The target is an acyl carrier protein from an unclassified Streptomyces: MTVQEDQQVHPAQPAQTAVPVPPVQSVADVRVVEQQLCELFAEVLGLPDIDPQDSFFDLGGHSLLASRLVRSVSTRYGVKVPLRRFYEAPTAAAVAQHLHTA

The starting binder is an antibody Fv, numbered sequentially along each chain: VH: QVQLQESGPGLVKPSQTLSLSCTVSGGSINSRADVWSWIRQYPGKGLEWIGYIYYKGTTSYNPSLKSRITISQHTSENQFSLKLNSVTVADTAVYYCARYNPNGSDGGATTIWGQGTMVTVSS VL: QSVLTQPPSASGSPGQSVTISCTGTSSDIGLYDHVSWYQHHPGKAPKLIISEVSNRPSGVPDRFSGSKSGNTASLTVSGLQAEDEAEYYCSSGPSSKKYVFGGGTKLTVL

In silico complex, binder last:
């Protein structure tokens, strides 16, 4: 099922040297990204799963793991997540929201 | 301090169901980040993970055993259990329960094991 | 079947150092730091000696150390003592619906 965008205000520009995927701006896309981030958090933390609002640091995260996480997020999604911003809201939900608005 | 103790029959006949319990003391089975596992060791061989149960009853099982395994939490008894159906002599092993936590008392991941219980499958 | 490969045996004389390898996939070892090492003396429960690749729990002698390079984790036991004679297992998990063990290494102190 494809969720559609009426607001494709997106820089969908293959005219540069890279061909970025246009951002998808829908609730379903944010929730899909959120779930993907929960899986990444769990892999980084060594846990079977986590909930979107769980604090990375409450579940055994520390600064080295946080750096690995934000680097992995940046690689997978092509959007930089500043480490400072992650420390302010260290949850899969907050990172998903950041990726949605970046 | 959290301690784990396995209990169950030491002898089971082929084709029957092996049932084991792990009693947890000094902590709660219903904690947020604990992963509760069953692991076994064949005589003279290495360790084999059987499966785990996690908060909200989420389970994961070793694919080679998955069709025969059920792991359950029993919160009122502070226990979790293993059932292994249709056992054969190849299921003879020492069975351990274990608790993994990513944020243990030392600030790092930790695993605590029970003492183990020998289960023999024989006619 | 194990996805983590260890040598079946290792040996060293008292006072020497021995390193035991544990090789897996990138998802088991290379990408994440969820490698643990257990010491198992016959008749006793396994004991955690290294977690998260290199973390040594309280009460474990500092002659035990862990590291990794690529898809291979290593346990080094320096200053070998007679009580170090045991089976040693690596594991990875329990993340990503996996919890896997190496086949074990029997360490003999000569």
């Amino acid at each position: 099922m494809t969720v559609q965008e009426d607001q494709q205000v997106h820089p969908a520009q293959p005219a540069q040297t890279a061909v970025p995927v246009p951002p998808v701006q829908s609730v379903a896309d944010v929730r899909v990204v959120e779930q993907q981030l929960c899986e990444l958090f769990a892999e980084v933390l060594g846990l079977p799963d986590i909930d979107p609002q769980d604090s990375f640091f409450d579940l055994g995260g520390h600064s080295l793991l946080a750096s690995r996480l934000v680097r992995s997020v940046s690689t997978r999604y092509g959007v930089k997540v500043p480490l400072r911003r992650f420390y302010e809201a260290p949850t899969a939900a907050a990172v998903a929201q950041h990726l949605h608005t970046a | 301090q959290v301690q784990l103790q396995e209990s169950g029959p030491g002898l089971v006949k082929p084709s029957q169901t092996l049932s084991l319990s792990c009693t947890v003391s000094g902590g709660s089975i219903n904690s947020r980040a604990d992963v509760w596992s069953w692991i076994r060791q064949y005589p003279g061989k290495g360790l084999e993970w059987i499966g785990y149960i996690y908060y909200k009853g989420t389970t994961s099982y070793n694919p080679s055993l998955k069709s025969r395994i059920t792991i359950s939490q029993h919160t009122s008894e502070n226990q979790f259990s293993l059932k292994l159906n249709s056992v054969t002599v190849a299921d003879t092993a020492v069975y351990y329960c274990a608790r993994y936590n990513p944020n243990g008392s030392d600030g790092g991941a930790t695993t605590i094991w029970g003492q183990g219980t020998m289960v023999t499958v024989s006619s | 079947q194990s996805v983590l490969t260890q040598p079946p045996s290792a040996s060293g004389s008292p006072g020497q150092s021995v390193t035991i390898s544990c090789t897996g996939t990138s998802s088991d070892i290379g990408l994440y730091d969820h490698v643990s090492w257990y010491q198992h003396h016959p008749g006793k429960a396994p004991k955690l000696i290294i977690s998260e690749v290199s973390n040594r729990p309280s009460g474990v002698p500092d002659r035990f150390s862990g590291s990794k390079s690529g898809n291979t984790a290593s346990l080094t036991v320096s200053g070998l003592q007679a009580e170090d004679e045991a089976e040693y297992y690596c594991s990875s998990g329990p993340s990503s619906k996996k919890y896997v063990f190496g086949g074990g290494t029997k360490l003999t102190v000569l």

The site centres on a target loop, Gly46 to Asp51, flanked by leucines and acidic residues. The heavy chain surrounds target Pro48 and reaches Asp51, Asp54 and Leu59, while the light chain meets Glu43 through Gly46. All structures and changes in binding described here are computed, not measured.

## Mutant 1

Heavy-chain arginine 32 to valine and tyrosine 54 to histidine, with light-chain serine 95 to methionine: probably a much worse binder. The original residues form a salt bridge with target Asp54, cover Pro48 and Asp49, and touch Gly46, respectively. No reliable pose emerges, and no single replacement can be blamed.

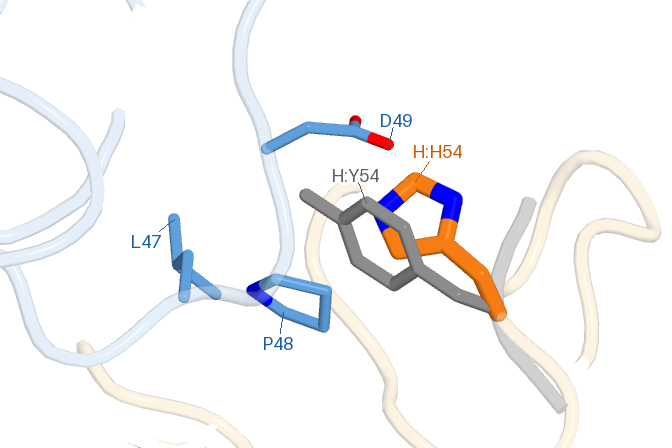
Heavy-chain tyrosine 54 to histidine, overlaid on the earlier pose near target Leu47, Pro48 and Asp49, with the old side chain gray, the new orange and the target blue. These views use one predicted model apiece and draw its polar contacts as dashes; the description keeps to bonds found in a majority of the models.

## Mutant 2

Combining heavy-chain valine 35 to glycine, tyrosine 54 to asparagine and asparagine 103 to aspartate is likely a setback. The pose is uncertain. Two side chains that cover target Pro48 shrink, and a negative charge replaces the contact with Gly60, so several causes are plausible.

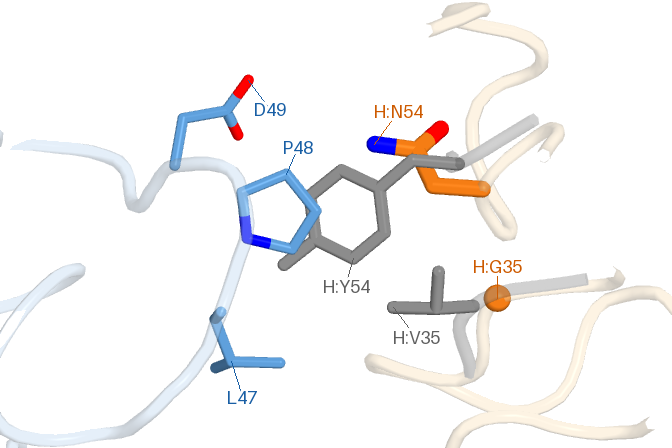
Heavy-chain tyrosine 54 to asparagine and valine 35 to glycine, overlaid on the earlier pose near target Leu47, Pro48 and Asp49.

## Mutant 3

Introduced into the binder, heavy-chain tyrosine 54 to serine leaves predicted affinity about the same. The ring's packing and backbone hydrogen bond give way to a serine hydrogen bond with target Asp49. Heavy-chain Lys56 trades its Asp51 salt bridge for a bond to the Ile50 backbone, and Tyr55 bonds to target Asp54. These polar contacts may offset the lost packing.

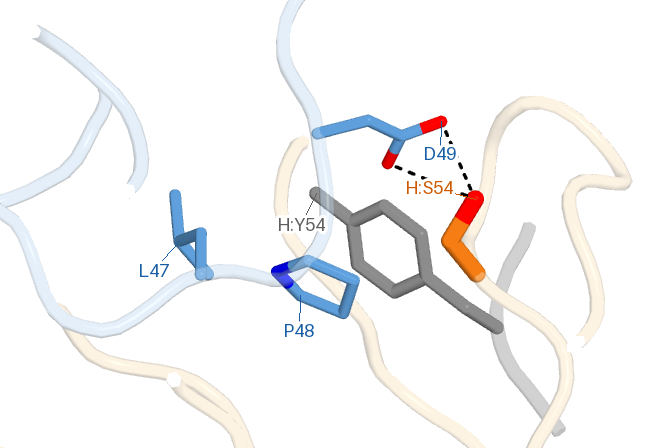
Heavy-chain tyrosine 54 to serine beside target Leu47, Pro48 and Asp49.

## Mutant 4

For this binder, heavy-chain tyrosine 54 to tryptophan and tyrosine 55 to phenylalanine, with light-chain serine 95 to alanine, are predicted to hinder binding. The ring over target Pro48 grows and two hydroxyls elsewhere disappear, although Tyr55 has no steady contact to lose. Without a dependable pose, the cause stays open.

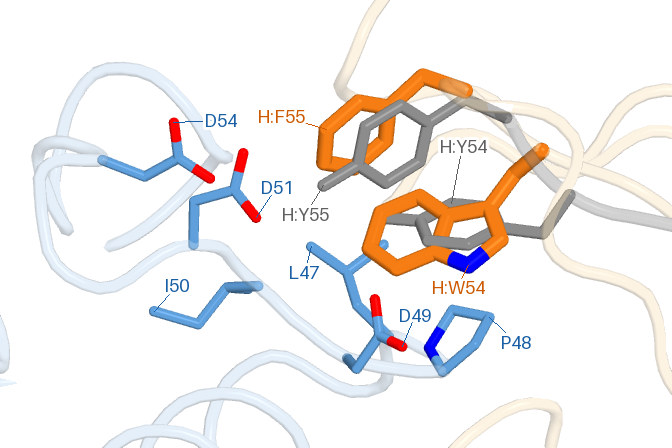
Heavy-chain tyrosine 54 to tryptophan and tyrosine 55 to phenylalanine near target Leu47 to Asp51 and Asp54.

## Mutant 5

Heavy-chain valine 35 to proline: probably a far weaker binder. Valine packs against target Pro48, and the mutant finds no convincing pose. Proline restricts the backbone and removes an amide hydrogen, which may distort CDR-H1.

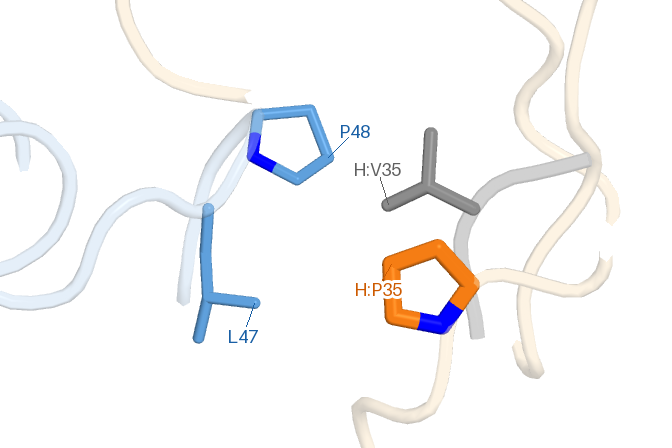
Heavy-chain valine 35 to proline beside target Leu47 and Pro48.

## Mutant 6

Heavy-chain tyrosine 52 to valine is likely a step backward. Tyrosine rests against target Pro48, whereas valine hardly reaches it. The pose shifts, adding contacts at Leu45 and Gly46 but breaking the bond from heavy-chain Tyr54 to the Asp49 backbone. Aromatic rings pack well on proline, which may explain the loss.

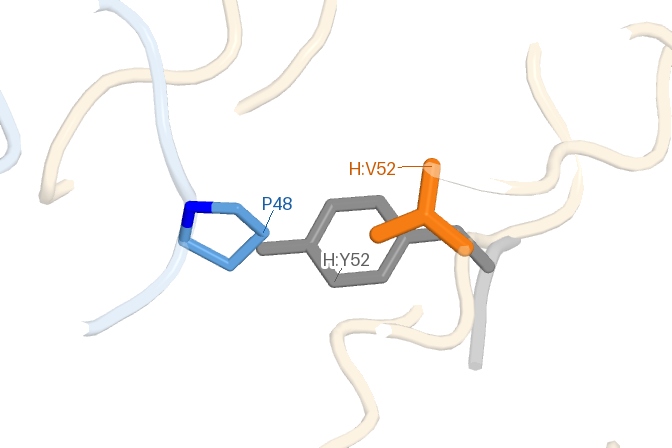
Heavy-chain tyrosine 52 to valine beside target Pro48.

## Mutant 7

Introduced together, heavy-chain tyrosine 52 to leucine and light-chain serine 95 to leucine severely compromise predicted affinity. No pose is trustworthy. Losing the ring on target Pro48 could be responsible, as could added bulk beside Gly46.

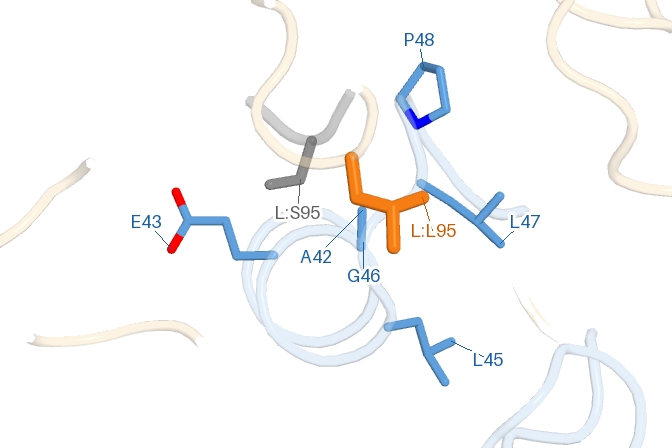
Light-chain serine 95 to leucine, overlaid on the earlier pose near target Glu43, Gly46 and Pro48.

## Mutant 8

For this binder, heavy-chain tyrosine 52 to glutamate is expected to hinder binding greatly. The complex has no reliable pose. A carboxylate is presumably a poor substitute for a ring against nonpolar Pro48, particularly on an acidic target loop.

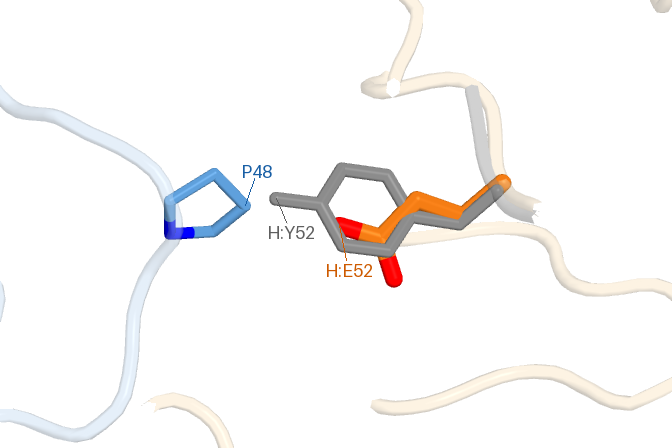
Heavy-chain tyrosine 52 to glutamate, overlaid on the earlier pose near target Pro48.

## Mutant 9

Heavy-chain arginine 32 to leucine with light-chain serine 95 to leucine: probably a worse binder. In a shifted pose, the leucines lie against target Asp58 and Glu43, respectively. The Asp54 salt bridge disappears, as does light-chain packing on Val44 and Leu45. New contacts from heavy-chain Ala33 and Tyr55 apparently cannot compensate.

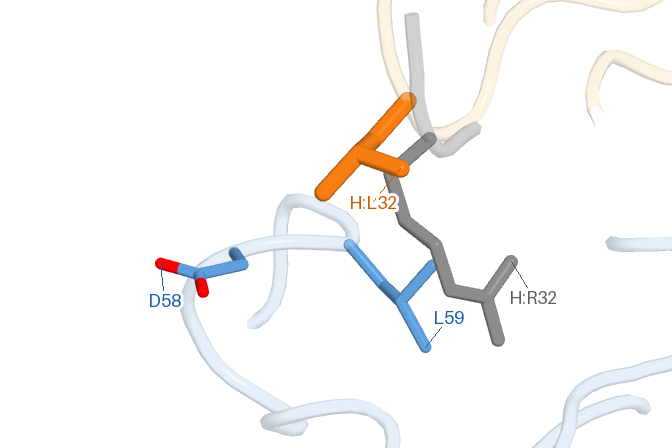
Heavy-chain arginine 32 to leucine near target Asp58 and Leu59, with the old binder overlaid on the new pose.

## Mutant 10

Combining heavy-chain threonine 58 to serine and proline 102 to alanine with light-chain leucine 31 to aspartate is likely a wash. Position 58 still only grazes target Asp49, alanine keeps Leu47 but loses Leu59, and the light-chain backbone bond to Arg68 goes. A new bond from heavy-chain Tyr100 to the Gly46 backbone may balance these losses.

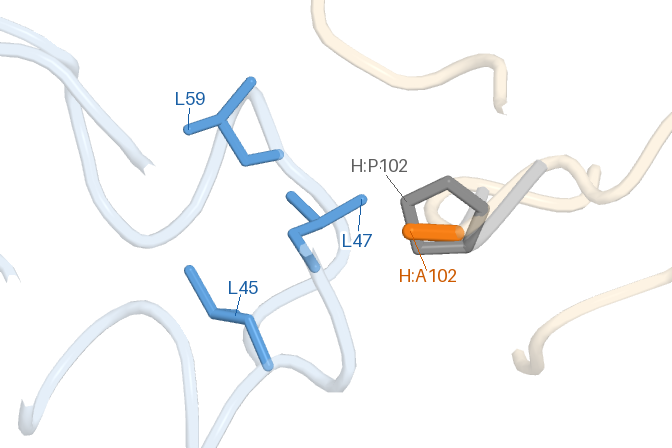
Heavy-chain proline 102 to alanine near target Leu45, Leu47 and Leu59.

## Mutant 11

Introduced into the binder, heavy-chain tyrosine 52 to lysine sharply lowers predicted affinity. No credible pose remains. Both charges now fare badly here, suggesting that the ring's fit on target Pro48 matters more than attraction to nearby acids.

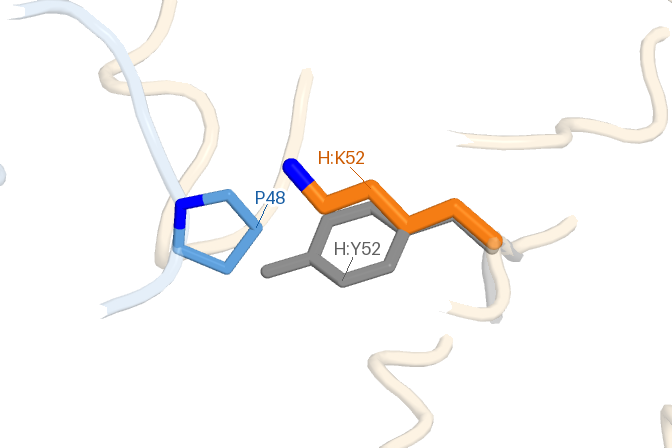
Heavy-chain tyrosine 52 to lysine, overlaid on the earlier pose near target Pro48.

## Mutant 12

For this binder, heavy-chain tyrosine 55 to alanine and proline 102 to methionine, with light-chain tyrosine 32 to histidine, are predicted to be roughly neutral. Methionine exchanges target Leu47 and Leu59 for Leu45 and Leu65, so this leucine patch seems to accept varied nonpolar partners. Histidine loses the tyrosine's contacts with Glu43 and Val44, and position 55 remains unengaged.

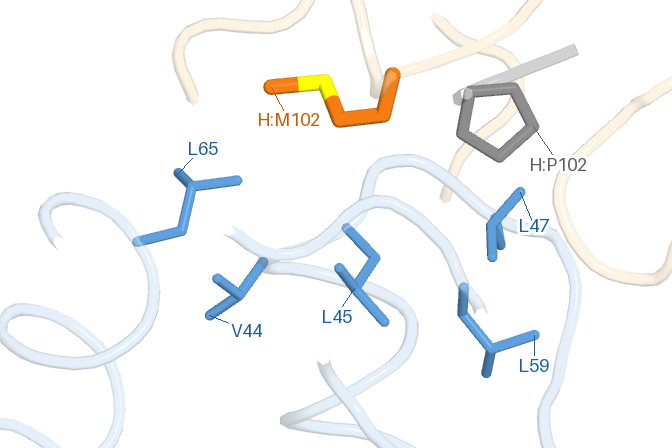
Heavy-chain proline 102 to methionine among target Leu45, Leu47, Leu59 and Leu65.

## Mutant 13

Heavy-chain tyrosine 54 to valine: probably a much poorer binder. Its pose is unresolved. Since serine is tolerated, smaller size alone is not the explanation. Valine may offer neither tyrosine's broad cover of target Pro48 nor a hydroxyl for Asp49.

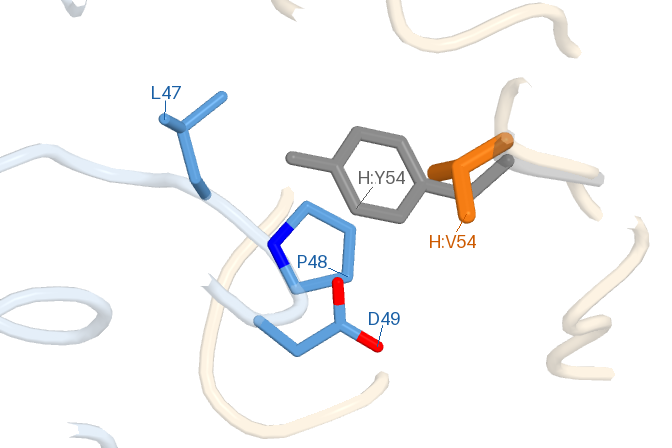
Heavy-chain tyrosine 54 to valine beside target Leu47, Pro48 and Asp49.

## Mutant 14

Pairing heavy-chain tyrosine 52 to arginine with light-chain serine 96 to threonine is likely a major setback. No dependable pose shows whether threonine keeps serine's hydrogen bond to target Glu43. The result fits the other losses of the ring on Pro48, but neither replacement is isolated.

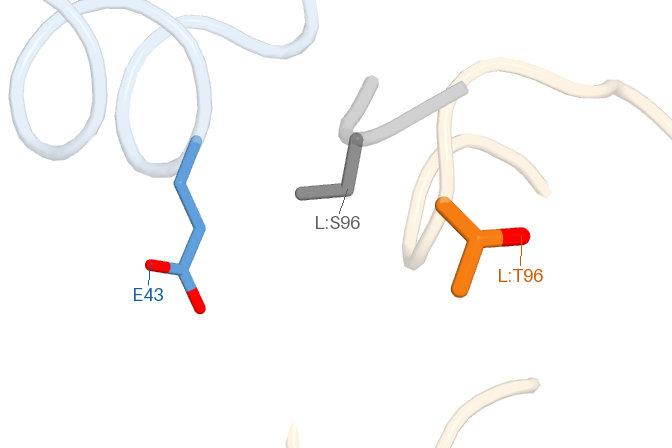
Light-chain serine 96 to threonine beside target Glu43.

## Mutant 15

Introduced into the binder, light-chain histidine 34 to threonine roughly conserves predicted affinity. Histidine bonds to the target backbone at Glu43, Val44 and Gly46, whereas threonine makes no steady contact. The pose shifts, and heavy-chain Pro102 and Asn103 take up contacts at Leu45 and Gly46, perhaps standing in for the light chain.

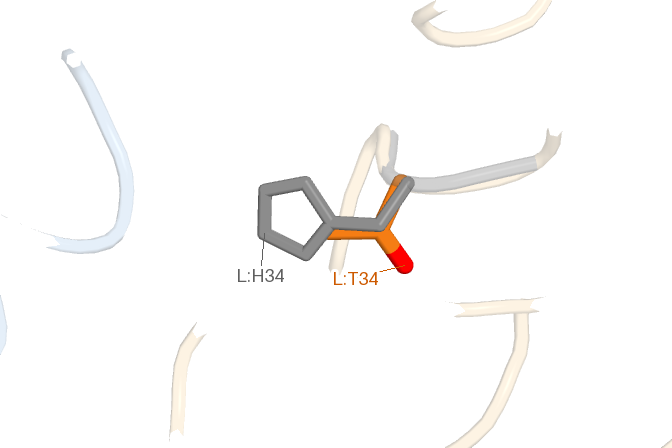
Light-chain histidine 34 to threonine, with the old binder overlaid on the new pose and no target residue close enough to draw.

## Mutant 16

For this binder, heavy-chain arginine 32 to lysine is predicted to help binding. Lysine preserves the salt bridge to target Asp54 and the packing on Leu59. Heavy-chain Ala33 now meets Leu47, and Asn103 bonds to the Asp58 backbone, possibly because the slimmer cation allows a closer fit. This replaces the starting binder as the best design so far.

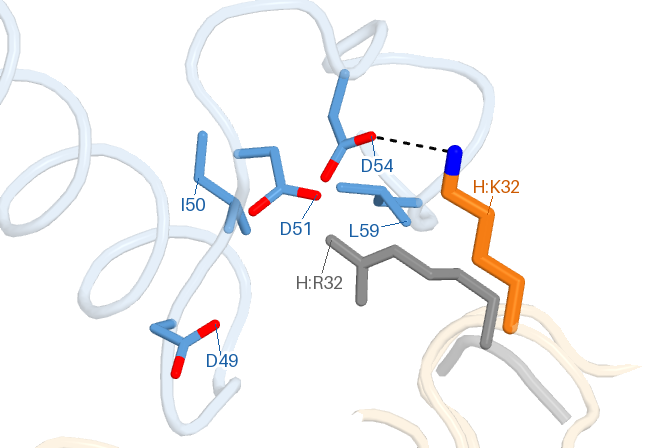
Heavy-chain arginine 32 to lysine near target Asp51, Asp54 and Leu59.

## Mutant 17

Heavy-chain glycine 108 to arginine with light-chain glycine 93 to serine, added to mutant 16: probably a better binder. The pose shifts, but neither position steadily touches the target before or after, so direct contacts do not explain the gain. Both replacements are carried forward.

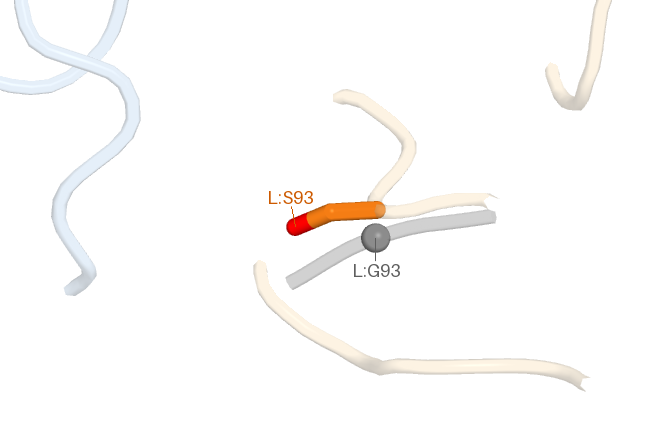
Light-chain glycine 93 to serine, with the old binder overlaid on the new pose and no target residue within drawing range.

## Mutant 18

Adding heavy-chain aspartate 34 to serine, light-chain tyrosine 32 to leucine and light-chain serine 54 to threonine is likely an improvement on mutant 17. The binder adopts a different pose. The new serine brushes target Leu47, the tyrosine's already faint contact with Glu43 disappears, and threonine stays out of contact. Removing a negative charge may suit this acidic site, but the contributions cannot be separated. All three replacements are kept.

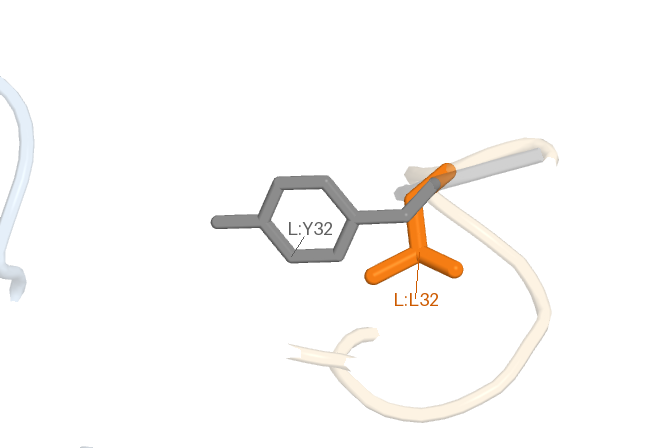
Light-chain tyrosine 32 to leucine, with the old binder overlaid on the new pose and no target residue near enough to show.

## What the predictions favor

The best design overall is mutant 18, predicted to bind far better than the start, with moderate confidence in its interface: VH: QVQLQESGPGLVKPSQTLSLSCTVSGGSINSKASVWSWIRQYPGKGLEWIGYIYYKGTTSYNPSLKSRITISQHTSENQFSLKLNSVTVADTAVYYCARYNPNGSDGRATTIWGQGTMVTVSS VL: QSVLTQPPSASGSPGQSVTISCTGTSSDIGLLDHVSWYQHHPGKAPKLIISEVTNRPSGVPDRFSGSKSGNTASLTVSGLQAEDEAEYYCSSSPSSKKYVFGGGTKLTVL

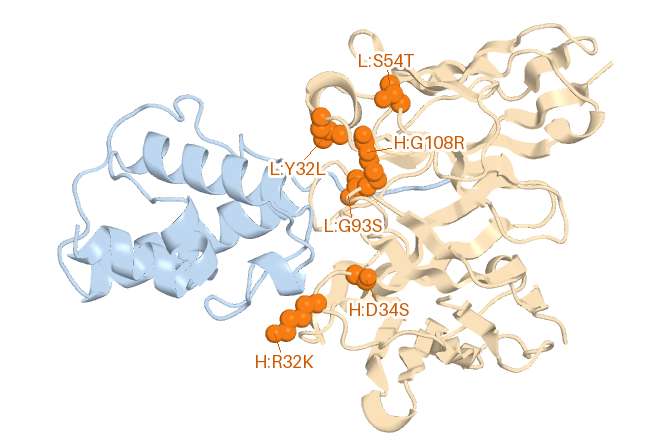
The final complex, with the target pale blue, the binder pale orange and side chains that differ from the start as orange spheres.

The heavy chain carries the modelled interface. Around target Pro48, the predictions favor its Val35, an aromatic Tyr52 and Tyr54, where serine is also tolerated. The target's acids suit cations and hydroxyls: heavy-chain Lys32 and Tyr55 engage Asp54, while Lys56 and Thr58 engage Asp49. Heavy-chain Pro102 covers Gly46 and Leu47, a role that seems open to other nonpolar residues, and Asn103 bonds to the Leu45 backbone. The original light-chain contacts appear more dispensable.

On the heavy chain, the predictions argue against small or charged residues at position 52, proline at 35 and valine at 54 and, less certainly, against losing the positive charge at 32.